Scientist: The target is a PEGA domain-containing protein from Rhodocyclales, possibly just one domain of it: MLSLAGAPGSAAHAAPSRAFPEDARKTTMTFASAGTVLVDDEPASLSPGAQIRNTYNRIVLPSHIRGEYKVRVKFDKHGQIHRVWILTPEEAAIPDPKR

The starting design is an 86-residue minibinder: QRRLRRLRRTLRRLMRLFRRFRRMRRRPGEERLLRRLRRIYLSYFIFYGEAAARGERAAEADEGKLPSQAEVQEVIRRVRAALRRQ

This is the structural model for those sequences.
Amino acid sequence: MLSLAGAPGSAAHAAPSRAFPEDARKTTMTFASAGTVLVDDEPASLSPGAQIRNTYNRIVLPSHIRGEYKVRVKFDKHGQIHRVWILTPEEAAIPDPKR
Amino acid sequence: QRRLRRLRRTLRRLMRLFRRFRRMRRRPGEERLLRRLRRIYLSYFIFYGEAAARGERAAEADEGKLPSQAEVQEVIRRVRAALRRQ
Repeated sequence: MLSLAGAPGSAAHAAPSRAFPEDARKTTMTFASAGTVLVDDEPASLSPGAQIRNTYNRIVLPSHIRGEYKVRVKFDKHGQIHRVWILTPEEAAIPDPKR
Repeated sequence: QRRLRRLRRTLRRLMRLFRRFRRMRRRPGEERLLRRLRRIYLSYFIFYGEAAARGERAAEADEGKLPSQAEVQEVIRRVRAALRRQ
């Protein structure tokens, strides 16, 4: 009985924390429509190859996201948004690496 | 369309006021005013983006979610007054 209580459902879903690149800055993004976004309330552009990952780490289309989210964002060399991770509350509490 | 142009003009005015007010040195009571201005600005940004992307008719179902014109004008008035103090 003890081995059954400890195996299903409780241990199998302890997902590890996601690793973020050191240059992925924690910020707030607002999504209005495809290609229309704000970073810290300022208009910004998505790069052609931008990827947005949800809290389950699945890639989602920018056109399917609406509203305001805590994220980590990585910009490309042109200052466009290249990678976005929508954060869980636990992830949002982790401070940026020291510079 | 005529309504979209008006919304765009209002959004541009809100964005300019928000940038200026955020940069200025604010008095203690003015932080709440900044948060109100931000909320109005974001509401217009989201609504205009939807109207531009999906068409004005599709966005009209969401128009009741914008702050009232009375609230918008009151906030603009108070922010403009604060900006003149500078």

Where does it sit?

Colleague: Its first two helices lie against the target's strands and an acidic loop, meeting T36, V37, L38 and D40 through P43. All structures and outcomes here are computed predictions, and real binding may differ.

Scientist: Binder L42, in helix 2, grazes target L38 and D41. Is L42I predicted to improve on the start?

Colleague: Yes, an improvement, and it becomes the running best. Isoleucine keeps those light contacts and also brushes target T30. Its branching may fit better, though the contacts explain little.

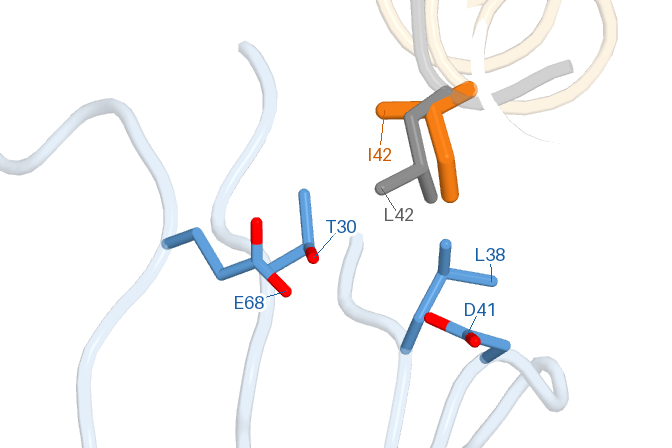
L42I near target T30, L38, D41 and E68, with the old side chain gray, the new one orange and target residues blue. In every panel, a dashed line is a polar contact in that particular model; a bond that most other predictions lack is treated as absent in the text.

Scientist: Binder F18 in helix 1 and R38 in helix 2 rest against target D41, and R38 forms salt bridges with target D41 and E68. Can F18I+R38V out-bind the running best in the predictions?

Colleague: No, it falls far short. No reliable binding arrangement emerges. Losing the salt bridges probably hurts, but the swaps act together here.

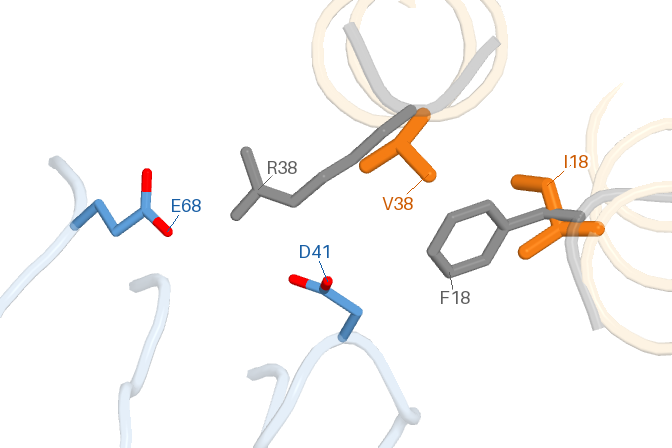
F18I+R38V laid onto the earlier pose, beside target D41 and E68.

Scientist: Binder M15, in helix 1, lies against target P43. What does M15W do to predicted affinity?

Colleague: Lowers it. Tryptophan still meets P43, but binder R19 loses its salt bridge to target E42, perhaps because the bulky ring shifts the helix.

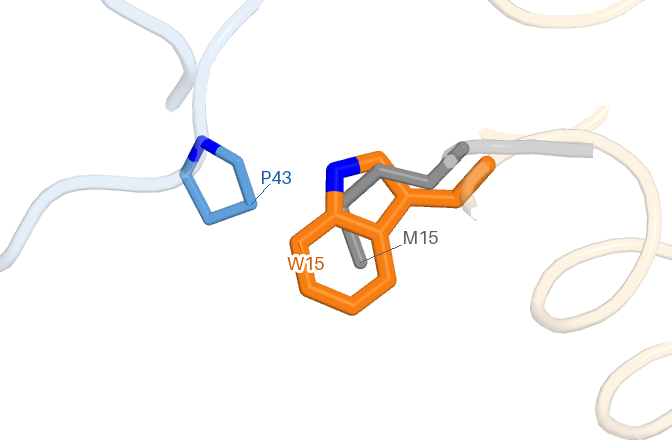
M15W beside target P43.

Scientist: Binder R22, in helix 1, hydrogen-bonds to the target's D40 backbone and pairs with its E42. Binder Y41, in helix 2, touches target L38 and D41 and hydrogen-bonds to the latter's backbone. Does R22H+Y41I improve or worsen modelled binding?

Colleague: Worsens it greatly, leaving the binder's placement uncertain. Both swaps remove a side chain that grips the target's backbone, so either could be responsible.

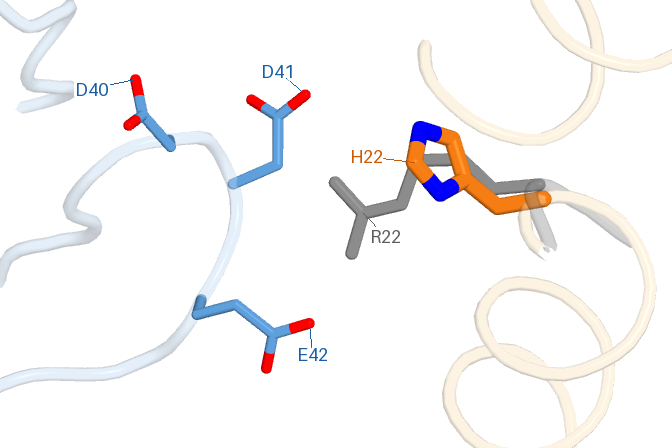
R22H, with the variant laid onto the earlier pose, near target D40, D41 and E42.

Scientist: Is R22H alone, changing only that partner of target D40 and E42, a predicted improvement?

Colleague: No, a large step backward. Histidine makes no lasting target contact. Shorter and mostly uncharged, it probably cannot span the gap as arginine does.

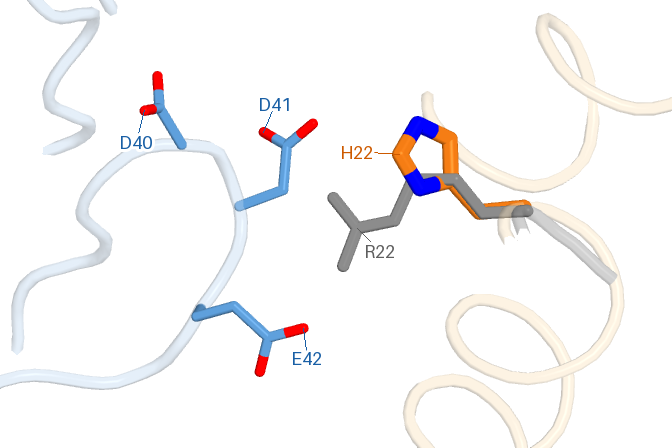
R22H near target D40, D41 and E42.

Scientist: Binder F18 and Y41 both lean on target D41. Is F18W+Y41R expected to out-bind the running best?

Colleague: No, it falls far short, with no dependable docking. Tryptophan may crowd the loop, or arginine may be a poor substitute for tyrosine's ring despite the nearby acids.

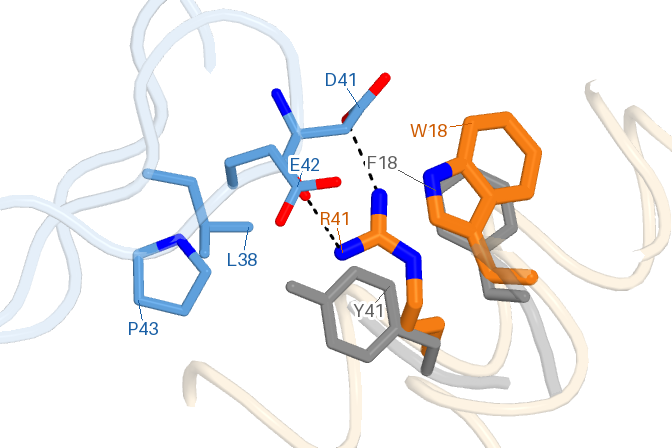
F18W+Y41R with target L38, D41, E42 and P43.

Scientist: What does F18W+R22L do to computed affinity, given that binder F18 meets target D41 and binder R22 holds target D40 and E42?

Colleague: Lowers it sharply, and the complex is uncertain. Leucine's side chain offers neither charge nor hydrogen bonds, a plausible cause, although tryptophan may contribute.

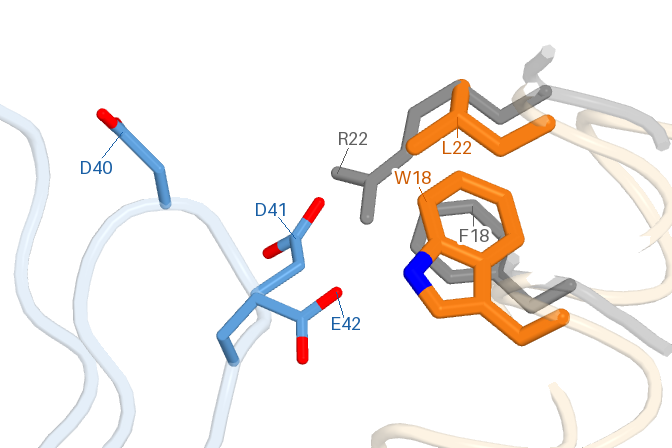
F18W+R22L with target D40, D41 and E42.

Scientist: Binder R38 pairs with target D41 and E68, while binder Y41 holds the D41 backbone. Does R38N+Y41V improve or worsen predicted binding?

Colleague: Worsens it greatly. The binder has no convincing placement, possibly because these shorter, neutral side chains give up both kinds of grip on the acidic loop.

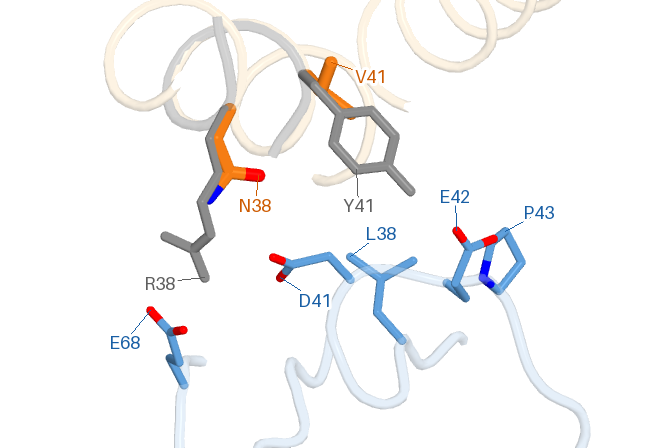
R38N+Y41V laid onto the earlier pose, near target L38, D41 and E68.

Scientist: Binder I46, in helix 2, rests on target T30, and binder R22 reaches target D40 and E42. Is R22Y+I46E predicted to be an improvement?

Colleague: No, a large step backward, without a trustworthy pose. Losing the arginine could be enough, so this says little about glutamate at binder position 46.

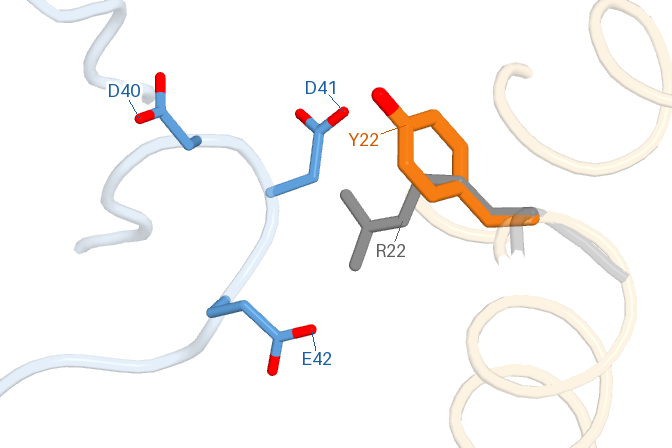
R22Y, with the variant laid onto the earlier pose, near target D40, D41 and E42.

Scientist: R38M alone replaces the binder's salt-bridge partner for target D41 and E68. Can it out-bind the running best in the predictions?

Colleague: No, it falls far short, and no clear docking emerges. Methionine is long and flexible but neutral, which suggests that arginine's charged tip is what matters.

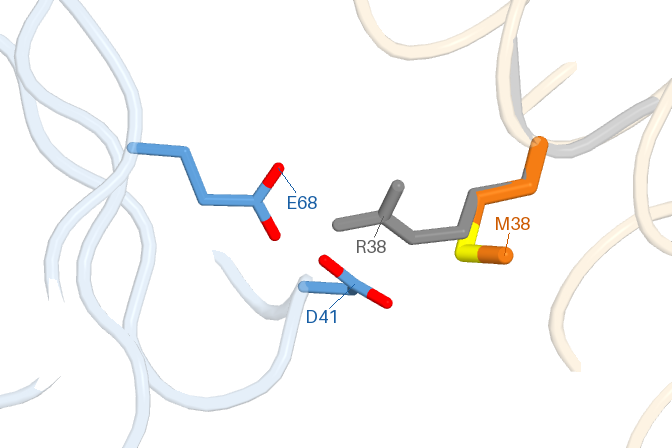
R38M laid onto the earlier pose, beside target D41 and E68.

Scientist: Binder F45, in helix 2, covers target A32, T36, V37 and L38, while binder Y41 meets target L38 and D41. What does Y41M+F45M do to expected affinity?

Colleague: Lowers it sharply, leaving the arrangement unresolved. Flexible chains probably replace the flat rings poorly, and tyrosine's hydroxyl is gone too. The share due to F45M is unknown.

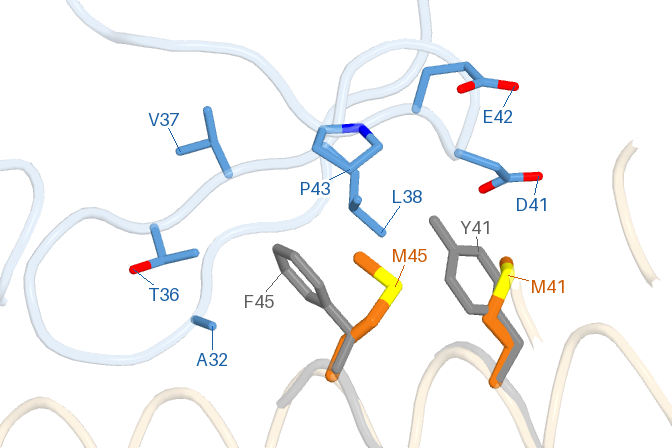
Y41M+F45M laid onto the earlier pose, near target A32, T36, V37, L38 and D41.

Scientist: Further along helix 2, binder G49 skims target S33, and binder A52 has no consistent target contact. Does G49A+A52L improve or worsen modelled binding?

Colleague: Improves it, so both join L42I in the running best. Binder A49 settles against target T36, while L52 stays off the target. The added methyl may fill a gap and steady the helix, but neither swap is tested alone.

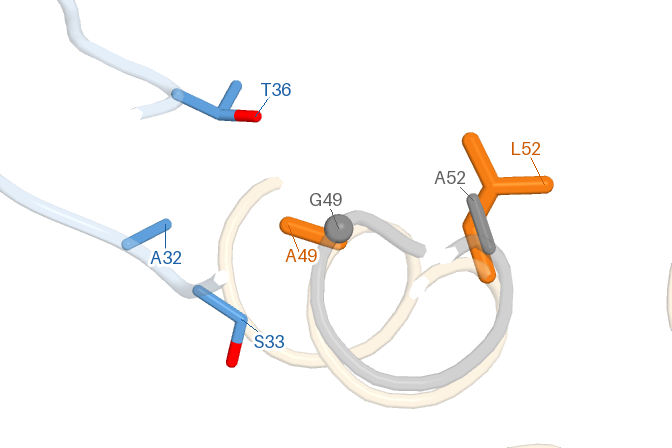
G49A+A52L with target A32, S33 and T36.

Scientist: Binder I46 touches target T30, and binder R54, also in helix 2, sits near the like-charged target R66. Is I46L+R54P a predicted improvement?

Colleague: No, roughly equal, so neither is kept. Leucine meets target A32, proline has no stable target contact, and binder E50 loses its hydrogen bond to target S33. Reduced repulsion may offset that loss or proline's strain on the helix.

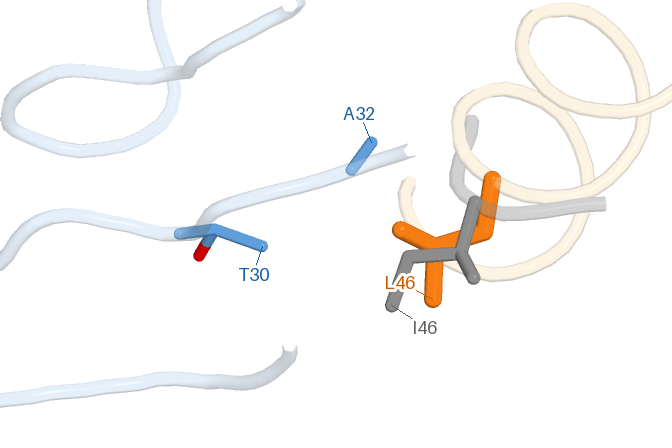
I46L beside target T30 and A32.

Scientist: Binder R19, in helix 1, forms a salt bridge with target E42, and binder I42 brushes target L38 and D41. Is R19K+I42N expected to out-bind the running best?

Colleague: No, it falls far short. Lysine touches E42 without the bridge, asparagine hydrogen-bonds to target T30 and D41, and binder F45 trades target A32 for P43. The new bonds may not repay the lost bridge or the cost of stripping water from asparagine.

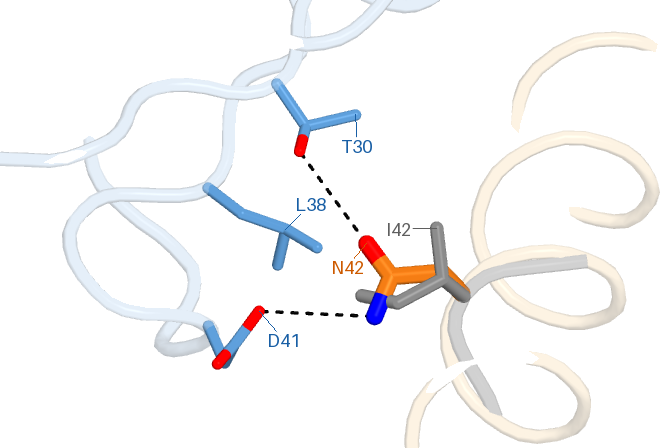
I42N with target T30, L38 and D41.

Scientist: Binder Y41 lies against target D41 and bonds to its backbone. What does Y41L alone do to predicted affinity?

Colleague: Lowers it greatly. Leucine keeps no regular contact with the target, suggesting that this position needs tyrosine's reach and hydroxyl as well as nonpolar bulk.

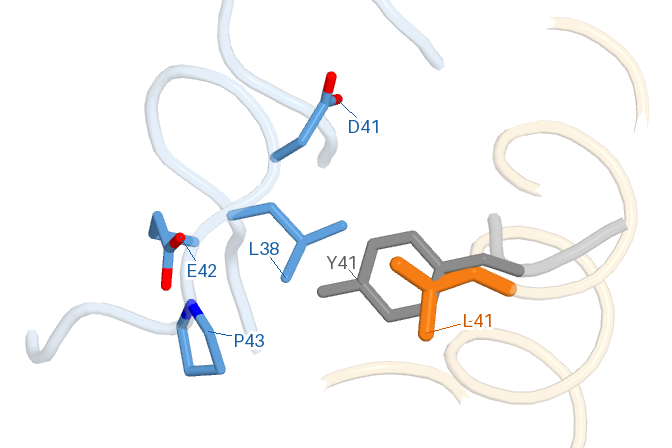
Y41L with target L38, D41, E42 and P43.

Scientist: Binder I46 rests on target T30, and binder A53, in helix 2, grazes target S33 and A34. Does I46V+A53E improve or worsen computed binding?

Colleague: Improves it, and both are kept. Valine meets target A32. Glutamate lies against target S33, hydrogen-bonds to it and to the A34 backbone, and forms a salt bridge with target R66. Binder F45 gains target P43 and binder A49 gains target A32, though binder E50 loses its bond to S33. Glutamate's polar contacts are a plausible explanation, but valine's part cannot be separated.

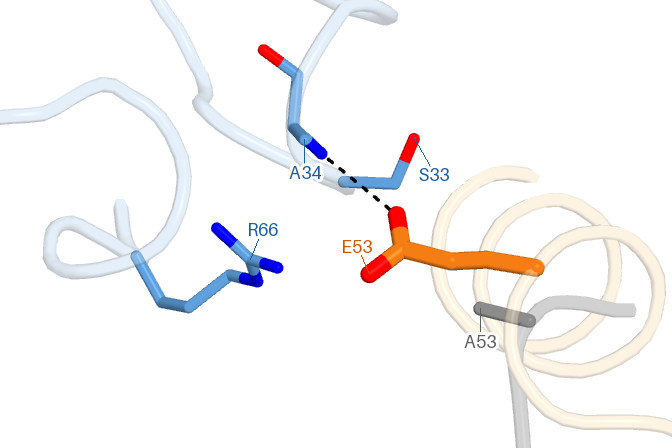
A53E with target S33, A34 and R66.

Scientist: Which design is best overall?

Colleague: L42I+I46V+G49A+A52L+A53E, which has a confidently modelled interface and is predicted to bind far better than the start: QRRLRRLRRTLRRLMRLFRRFRRMRRRPGEERLLRRLRRIYISYFVFYAEALERGERAAEADEGKLPSQAEVQEVIRRVRAALRRQ

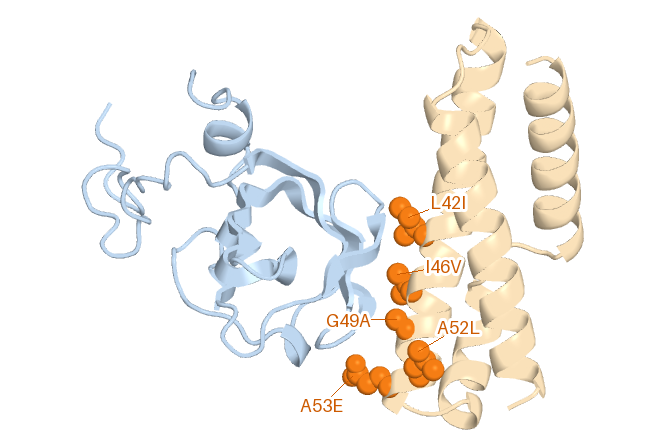
The final complex, with the target pale blue, the binder pale orange and side chains that differ from the start as orange spheres.

Scientist: What does this target want from a binder?

Colleague: The predictions favor arginines at binder positions 22 and 38, facing the target's acids, and tyrosine at 41, reaching the backbone of target D41. Single swaps support each choice. Around them, the binder keeps M15 against target P43, F18 against target D41, R19 paired with target E42, and F45 spread across the strands, though the evidence for those last three comes from combined swaps.

Along binder helix 2, the predictions favor isoleucine at 42 and, as parts of paired swaps, compact nonpolar side chains at 46 and 49 and glutamate at 53, facing target S33, A34 and R66. They argue against shorter, neutral replacements for the key arginines, losing the tyrosine, or putting a bulky tryptophan at binder position 15.